Side-chain replacements in a minibinder against a MarR family regulator

The target is a DNA-binding MarR family transcriptional regulator from Microbacteriaceae.

Target sequence: MAERKNHEATSSYWYDDDADDVTRAILVLQALRRFKAADSAMRHRTQAEMDMNETDLLALRHLIAAEARGHEVGPKELSEVLRITTAATAKLLARLVHSGHIRREVHPTDRRAQRLYATRNAHQEVRKTLGDMHERMIAVAQDFSAEQQRAIIDFLDAMSTSMHTPAEESKAARHSLATRHPAAH

Starting binder sequence: MSRLEEFESAFERWLYYGDMDIEEFLRRYGLSSDFARYLFYLWWFFGFTPRELAEFVLSEINK

The predicted pose of the binder on its target:
Amino acid sequence: MAERKNHEATSSYWYDDDADDVTRAILVLQALRRFKAADSAMRHRTQAEMDMNETDLLALRHLIAAEARGHEVGPKELSEVLRITTAATAKLLARLVHSGHIRREVHPTDRRAQRLYATRNAHQEVRKTLGDMHERMIAVAQDFSAEQQRAIIDFLDAMSTSMHTPAEESKAARHSLATRHPAAH
Amino acid sequence: MSRLEEFESAFERWLYYGDMDIEEFLRRYGLSSDFARYLFYLWWFFGFTPRELAEFVLSEINK
């Protein structure tokens, strides 16, 4: 009785220390499913708040990264990166210019070398839409002990690894050397 | 090691190893903790790599 305390209605319902190993594992997977649903809902909300679809956000991402390295991006490169037709790119650019998320400049010495940039408004909207989500997520994680945090990290890493196919594992390994430390494996 | 490589390593240590005080690192370059929050968003939401974060920060410092 006293061993099973309700902290909050949702999490306390599913916490049962007397359950066998399979039942507890299922409860963990149910929690992971709820997290995935919450993440998906957050992403859809972000798209709706910015009035941008996923392809629009990928375009914005590419422009921000390219500007940071001094690389000028034109419509042809954007078509190739987004894997859409040149006609679809033109419609996307017209929409994003109209909404104030992207601006274009005609290259002063080569009129065919249009330069595309994310606007200051687009940068501000990304920060505003994500708001204090980082602070909230850090606060939630900080409410756990160091041992609990390690267990959560180990679980998420193990689950992520188990979801890769052999081909995806090879590609992910090469890719994650640029974004993840090797010891995490 | 170039400054780009130094920043890339710092962001990799911060995001994957948890052994970098990123706010102190950024403060050495006049960047606030609010800027660290923005870097986290670029990584988390836009999927920026540590290399891309390093490029972004260097661009901001040179402005």
């Amino acid at each position: 009785m006293a061993e099973r305390k309700n902290h909050e209605a949702t999490s306390s319902y599913w916490y049962d220390d007397d359950a066998d190993d399979v039942t507890r594992a299922i409860l963990v997977l149910q929690a992971l499913r709820r997290f995935k649903a919450a993440d998906s809902a957050m992403r859809h909300r972000t798209q709706a708040e910015m009035d941008m679809n996923e392809t629009d956000l990928l375009a914005l991402r590419h422009l921000i990264a390219a500007e940071a390295r001094g690389h000028e991006v034109g419509p042809k490169e954007l078509s190739e990166v987004l894997r859409i037709t040149t006609a679809a790119t033109a419609k996307l650019l017209a929409r994003l210019v109209h909404s104030g998320h992207i601006r274009r400049e005609v290259h002063p010495t080569d009129r065919r070398a249009q330069r595309l940039y994310a606007t200051r408004n687009a940068h501000q909207e990304v920060r505003k839409t994500l708001g204090d989500m980082h602070e909230r997520m850090i606060a939630v994680a900080q409410d756990f002990s160091a041992e609990q945090q390690r267990a959560i990290i180990d679980f998420l890493d193990a689950m992520s690894t188990s979801m890769h196919t052999p081909a995806e594992e090879s590609k992910a390994a090469r890719h994650s050397l640029a974004t993840r430390h090797p010891a995490a494996h | 090691m170039s400054r780009l490589e130094e920043f890339e390593s710092a962001f990799e240590r911060w995001l994957y190893y948890g052994d970098m005080d990123i706010e102190e690192f950024l403060r050495r370059y006049g960047l606030s903790s609010d800027f660290a929050r923005y870097l986290f968003y670029l990584w988390w939401f836009f999927g920026f790599t540590p290399r891309e974060l390093a490029e972004f920060v260097l661009s901001e410092i040179n402005k």

Every structure and outcome described here is a computed prediction rather than a measurement.

1. Arginine in place of Tyr38, with serine in place of Pro50, performs about as well in silico as the baseline (the best design so far, here the starting binder). The binder's Tyr38, on helix 3, hydrogen-bonds to target His123 and lies against Arg127, whereas Arg38 holds no lasting contact. Position 50 engages the target in neither form. Binder Arg37 gains a contact with target His134, which may offset the loss. Neither replacement is kept.

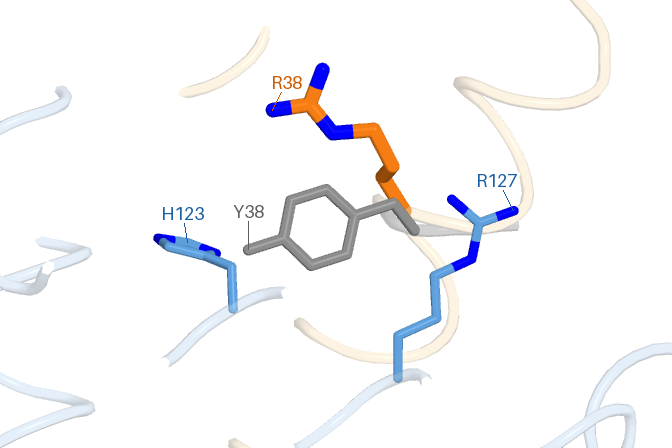
Arginine in place of Tyr38 near target His123 and Arg127, with the old side chain in gray, the new one in orange and target residues in blue. Each close-up shows one of several predicted models, with close polar atoms joined by dashes; only those that persist from model to model count as bonds in the text.

2. Leucine in place of Phe48 is strongly disfavored by the calculation. From the loop between binder helices 3 and 4, Phe48 rests against target Arg61, Ile64 and Ala65. The variant cannot be placed reliably on the target and is dropped. Leucine is also hydrophobic, so the site probably needs the breadth of a flat ring.

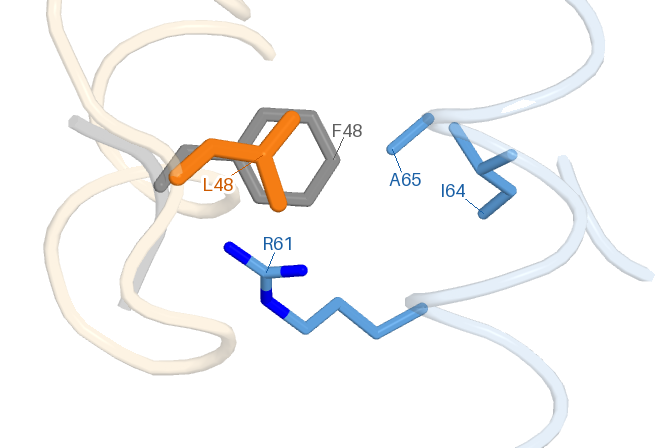
Leucine in place of Phe48, with target Arg61, Ile64 and Ala65.

3. With alanine in place of Ser33 and tyrosine in place of Phe56, the variant outperforms the baseline in silico. Position 33, on helix 3, stays out of the interface. On helix 4, Tyr56 keeps the phenylalanine's contacts with target Ile64 and Ala68, while binder Glu55 loses touch with target Arg69. These contacts do not explain the gain, and neither replacement can be credited alone. Both enter the baseline.

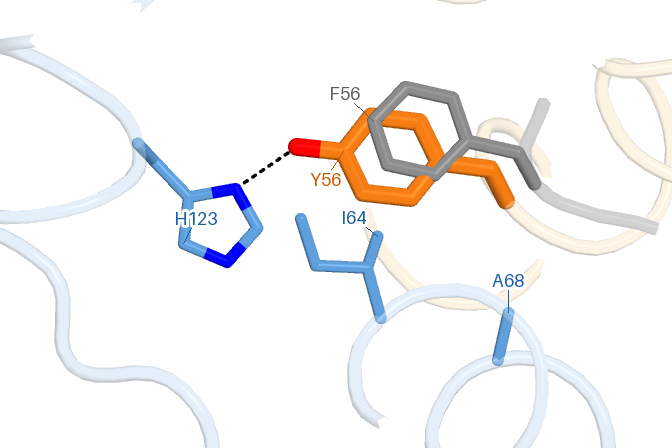
Tyrosine in place of Phe56, with target Ile64, Ala68 and His123.

4. Aspartate in place of Phe48 underperforms by a wide margin in silico. The ring's contacts with target Arg61, Ile64 and Ala65 give way to an uncertain binding arrangement. Although a carboxylate could in principle pair with Arg61, it is short and presumably a poor cover for the nonpolar Ile64 and Ala65. Phe48 stays.

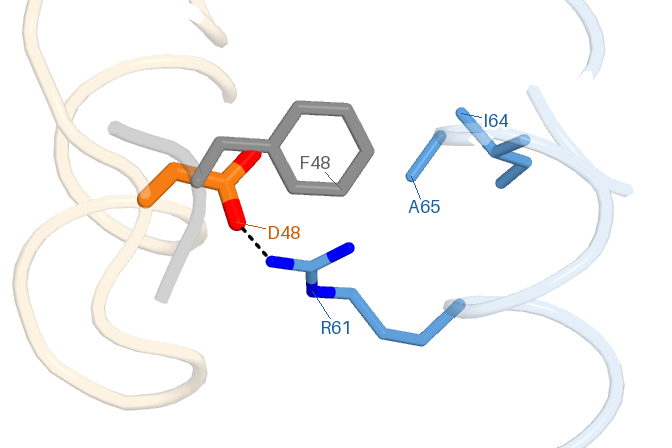
Aspartate in place of Phe48, alongside target Arg61, Ile64 and Ala65.

5. The calculation heavily disfavors histidine in place of Phe46 combined with aspartate in place of Glu52. Phe46, at the end of binder helix 3, nestles among target Leu57, Arg61 and Val126, and its backbone hydrogen-bonds to Arg61. Glu52, on helix 4, forms a salt bridge with the same arginine. No dependable complex emerges, and the pair is discarded. A more polar ring, a shorter acid or both could be responsible.

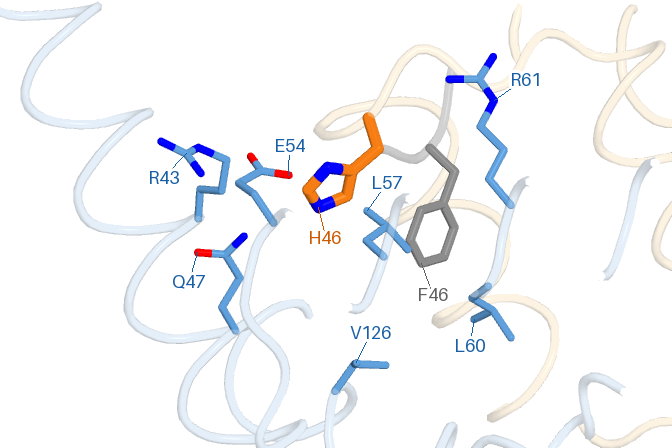
Histidine in place of Phe46, with target residues including Leu57, Arg61 and Val126.

6. Arginine in place of Phe48 likewise falls far below the baseline in silico and is not retained. The model no longer settles on a position for the binder. A flexible, positively charged chain seems ill suited to a patch formed by target Ile64, Ala65 and the like-charged Arg61. Since leucine and aspartate also fare badly, loss of the ring is the likely common cause.

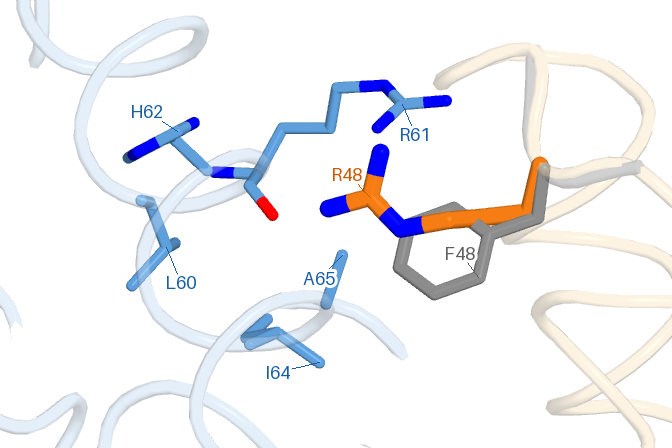
Arginine in place of Phe48, overlaid on the earlier design's pose, with target Arg61, Ile64 and Ala65.

7. Tryptophan in place of Phe45 is sharply disfavored by the calculation. The binder's Phe45, on helix 3, sits among target Arg43, Thr46, Leu57 and Leu130. Trp45 reaches Met42 and Met133 but leaves Leu57, and the binder moves on the target. The hydrogen bonds from binder Tyr38 to target His123 and from binder Tyr41 to the backbone of target Gly131 disappear. The larger ring appears to fit only at its neighbors' expense, and Phe45 remains.

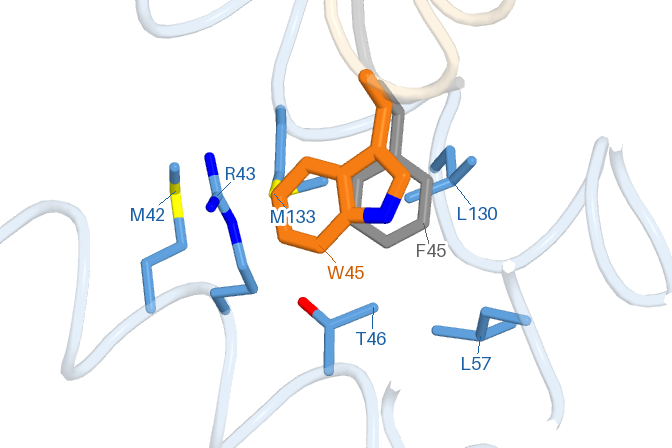
Tryptophan in place of Phe45, among target Met42, Arg43, Thr46, Leu57, Leu130 and Met133.

8. Tyrosine in place of Phe40, together with glutamate in place of Tyr41, leaves the computed outcome essentially unchanged. Both positions lie on helix 3. Tyr40 meets target His134 as phenylalanine does. Glu41 still touches target Leu130 and His134 but gives up the tyrosine's contact and backbone hydrogen bond with Gly131, which suggests that this bond is dispensable. The baseline stands.

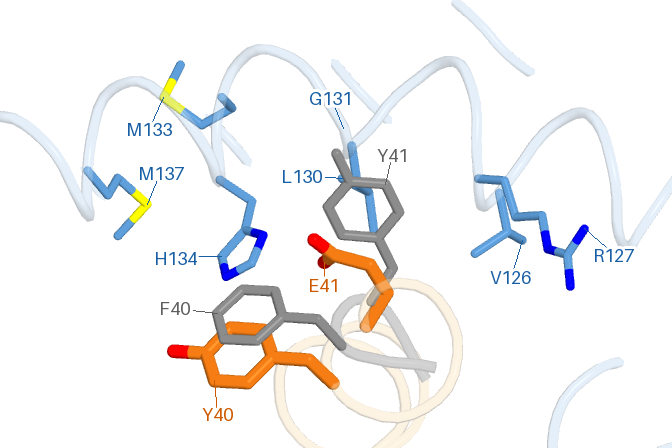
Glutamate in place of Tyr41 and tyrosine in place of Phe40, near target Leu130, Gly131 and His134.

9. A variant with tyrosine in place of Phe46 greatly underperforms in silico. Only a hydroxyl is added to the ring that lies among target Leu57, Arg61 and Val126, yet the predicted complex becomes unreliable. The pocket may lack room or a partner for a polar group, a reading that also fits the histidine variant. Phe46 is retained.

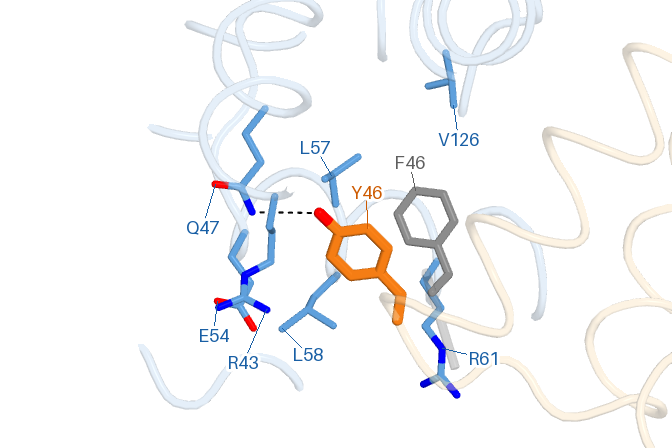
Tyrosine in place of Phe46, with target residues including Leu57, Arg61 and Val126.

10. Isoleucine in place of Tyr41 is favored by the calculation. The tyrosine spans target Leu130, Gly131 and His134 and hydrogen-bonds to the Gly131 backbone, whereas Ile41 touches only Leu130. Nearby, binder Phe45 gains a contact with target Met42. A compact hydrophobic side chain may suit Leu130 and let the helix seat better; the charged glutamate, which also forgoes Gly131, brings no such gain in its paired variant. Ile41 joins the baseline.

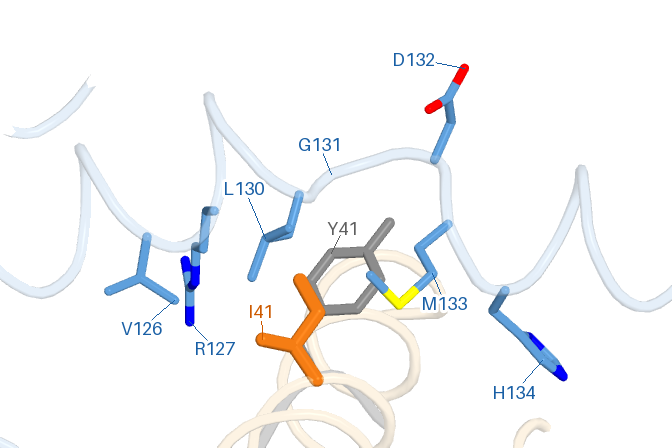
Isoleucine in place of Tyr41, near target Leu130, Gly131 and His134.

11. Leucine in place of both Tyr38 and Phe45 produces a severe decline in silico. In the baseline, Tyr38 hydrogen-bonds to target His123 and leans on His123, Val126 and Arg127. Phe45 contacts target Met42, Arg43, Thr46, Leu57 and Leu130, with a backbone hydrogen bond to Arg43. The variant yields no trustworthy placement and is set aside. Smaller side chains may leave these surfaces underfilled, but their separate effects are unknown.

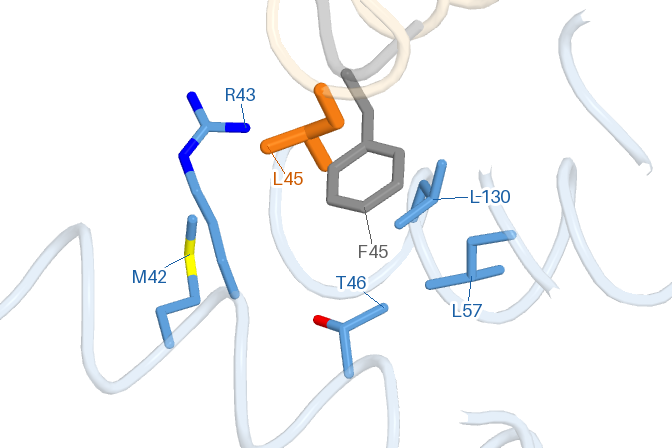
Leucine in place of Phe45, among target Met42, Arg43, Thr46, Leu57 and Leu130.

12. The calculation is indifferent to alanine in place of Leu26. Neither side chain at this helix 2 position maintains contact with the target. The backbone hydrogen bond from binder Phe45 to target Arg43 lapses without evident cost, so it may contribute little. The baseline keeps Leu26.

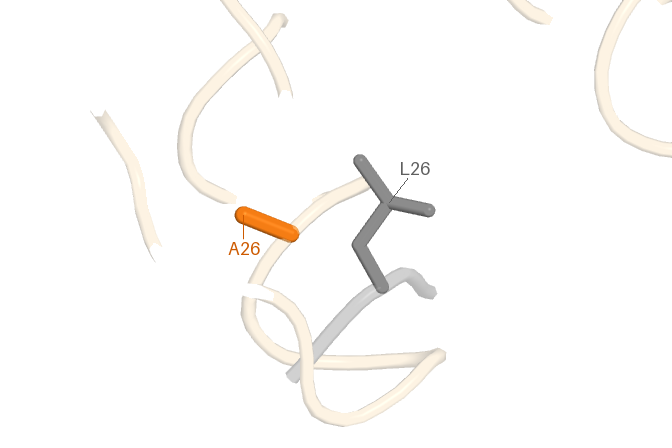
Alanine in place of Leu26, with no target residue close enough to draw.

13. Serine in place of Tyr38 underperforms in silico and is not adopted. The tyrosine's hydrogen bond to target His123 and its coverage of His123, Val126 and Arg127 shrink to a glancing contact with Arg127. Serine is probably too short for this surface. Tyrosine is not clearly essential, however, since the long arginine is tolerated in the first variant, on an earlier baseline and alongside another replacement.

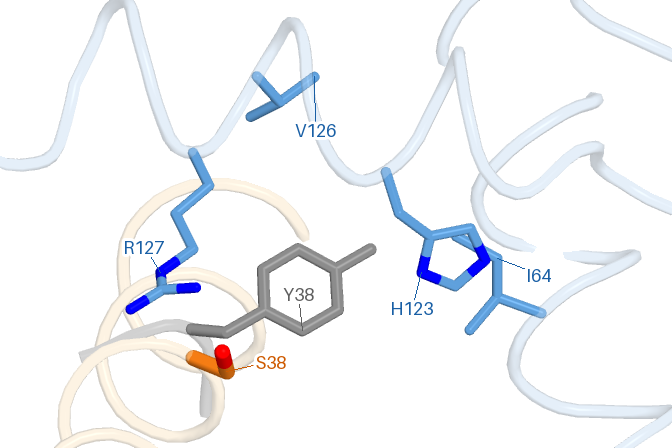
Serine in place of Tyr38, with target Ile64, His123, Val126 and Arg127.

14. Serine in place of Asp34, paired with alanine in place of Glu55, is disfavored by the calculation. Asp34, on helix 3, forms a salt bridge with target Arg127 in the starting design but only grazes it in this baseline, and Ser34 loses even that. On helix 4, Glu55 touches target Ala68 and Arg69, while Ala55 reaches only Ala68. Each replacement removes a negative charge near a target arginine, so either may contribute. Both acids stay.

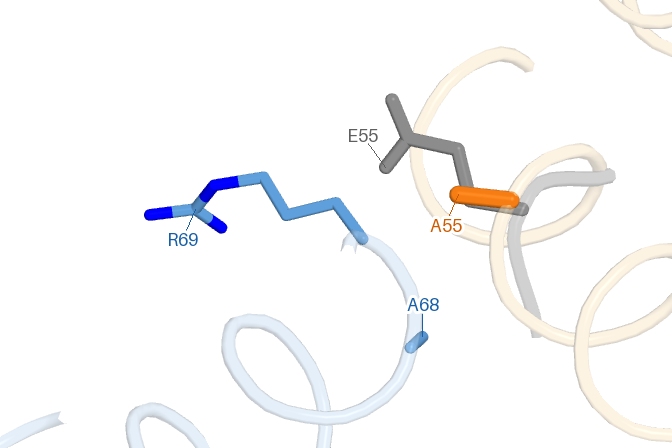
Alanine in place of Glu55, beside target Ala68 and Arg69.

15. With tryptophan in place of both Phe45 and Tyr56, the variant underperforms the baseline in silico. Trp45 keeps target Leu57 this time and adds Met133, but loses Met42 and the backbone hydrogen bond to Arg43. Whereas Tyr56 now touches target Ile64, Ala68 and His123, Trp56 retains only Ala68. Binder Tyr38 also stops resting against His123. The bulkier rings seem to fit less closely, and neither is carried forward.

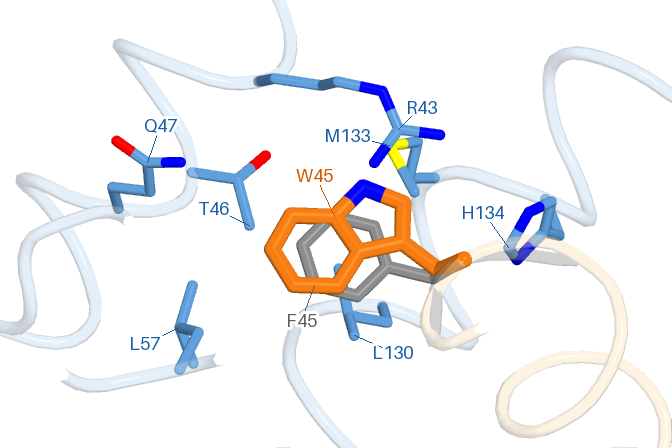
Tryptophan in place of Phe45, with target residues including Arg43, Thr46, Leu57, Leu130 and Met133.

16. Serine in place of Arg28 and valine in place of Tyr29 together make no appreciable difference in silico. Both positions are on helix 2 and have no persistent target contact before or after, consistent with the neutral result. The baseline is unchanged.

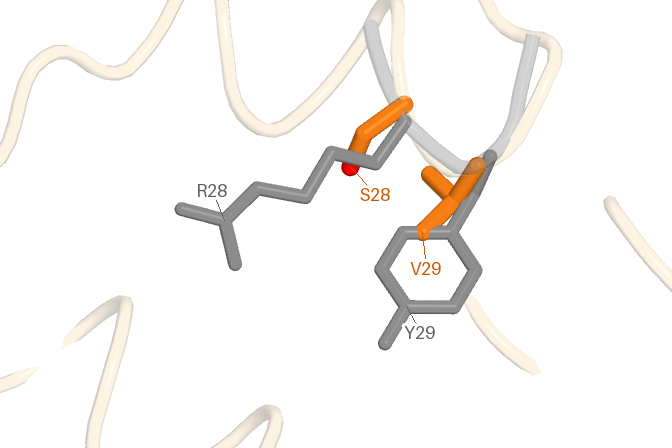
Serine in place of Arg28 and valine in place of Tyr29, with no target residue near enough to show.

17. Tryptophan in place of Phe45, now with tyrosine in place of Phe48, is markedly disfavored by the calculation. Trp45 gains target Met133 but loses Leu57 and the backbone hydrogen bond to Arg43. Tyr48 hydrogen-bonds to the backbone of target Arg61 and Ala65, and lies against both, but abandons Ile64. Binder Tyr38 no longer rests on target His123, nor binder Glu55 on target Ala68. The new hydrogen bonds do not rescue the variant, which is dropped; because Trp45 is damaging alone, the effect of Tyr48 remains uncertain.

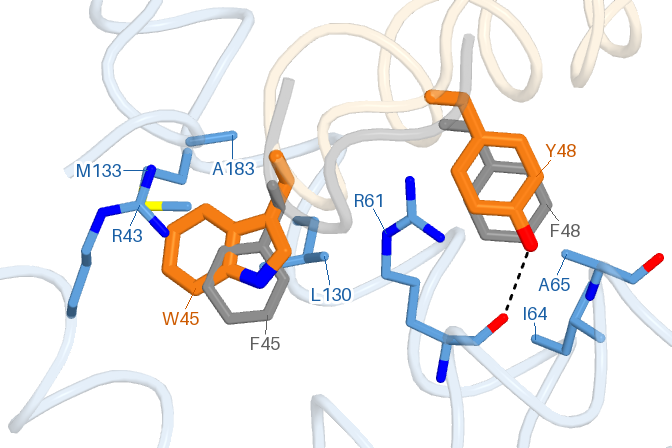
Tryptophan in place of Phe45 and tyrosine in place of Phe48, with target residues including Arg43, Arg61, Ile64, Ala65 and Leu130.

18. Isoleucine in place of Phe11 outperforms the baseline in silico and is kept. Neither residue at this helix 1 position holds a contact with the target, so the interface offers no explanation. An effect on the binder's own fold is possible.

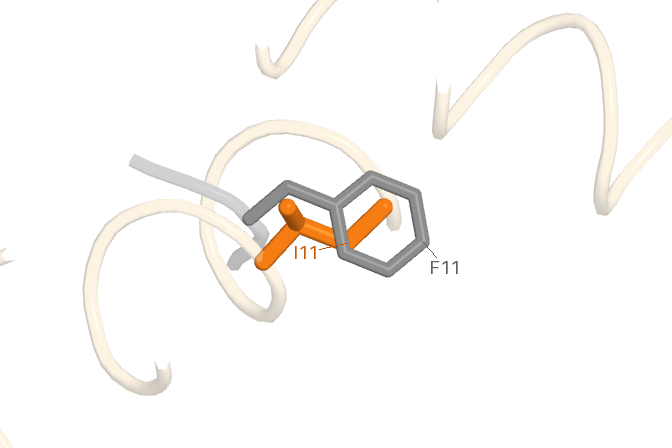
Isoleucine in place of Phe11, with no target residue within drawing range.

The best design overall carries Ile11, Ala33, Ile41 and Tyr56. It far outperforms the starting binder in silico, and its interface is predicted with confidence.

Final binder sequence: MSRLEEFESAIERWLYYGDMDIEEFLRRYGLSADFARYLFILWWFFGFTPRELAEYVLSEINK

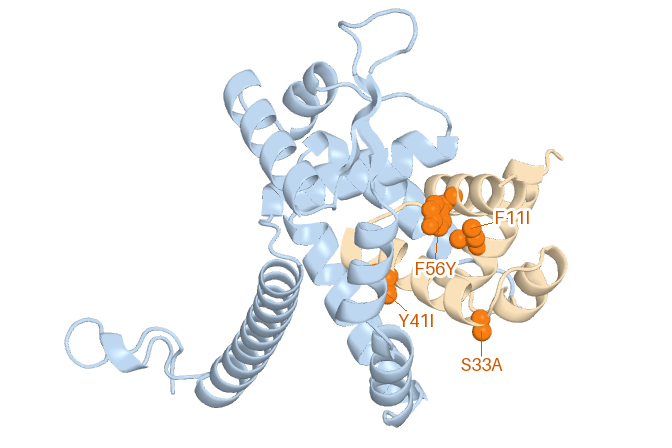
The whole final complex, with the target in pale blue, the binder in pale orange and side chains that differ from the start as orange spheres.

Against this target, the predictions favor a core of three binder phenylalanines: Phe45 among target Met42, Arg43, Thr46, Leu57 and Leu130; Phe46 against Leu57, Arg61 and Val126; and Phe48 over Arg61, Ile64 and Ala65. Every variant that alters one of them is disfavored. Target Arg61 is also held by the binder's Glu52 salt bridge and by the backbone of Phe46 and Gly47.

Around this core, the predictions favor compact, hydrophobic isoleucine at position 41 against target Leu130, and a large side chain at 38, where tyrosine reaches target His123. Tyr56 covers target Ile64 and Ala68, although its benefit is seen only together with Ala33. Acids at 34 and 55, near target arginines, appear worth keeping on the evidence of their joint removal. Binder Phe40 and Trp44 cover target Met133, His134 and Met137, Arg37 pairs with target Glu135, and Ser59 touches target Ala68, but none of these is tested alone.

The calculations argue against tryptophan at 45, polar rings at 46, aliphatic or charged residues at 48, and serine at 38. Extra hydrogen bonds do not in themselves mark a better design here; closely fitting nonpolar side chains appear to matter more for predicted binding.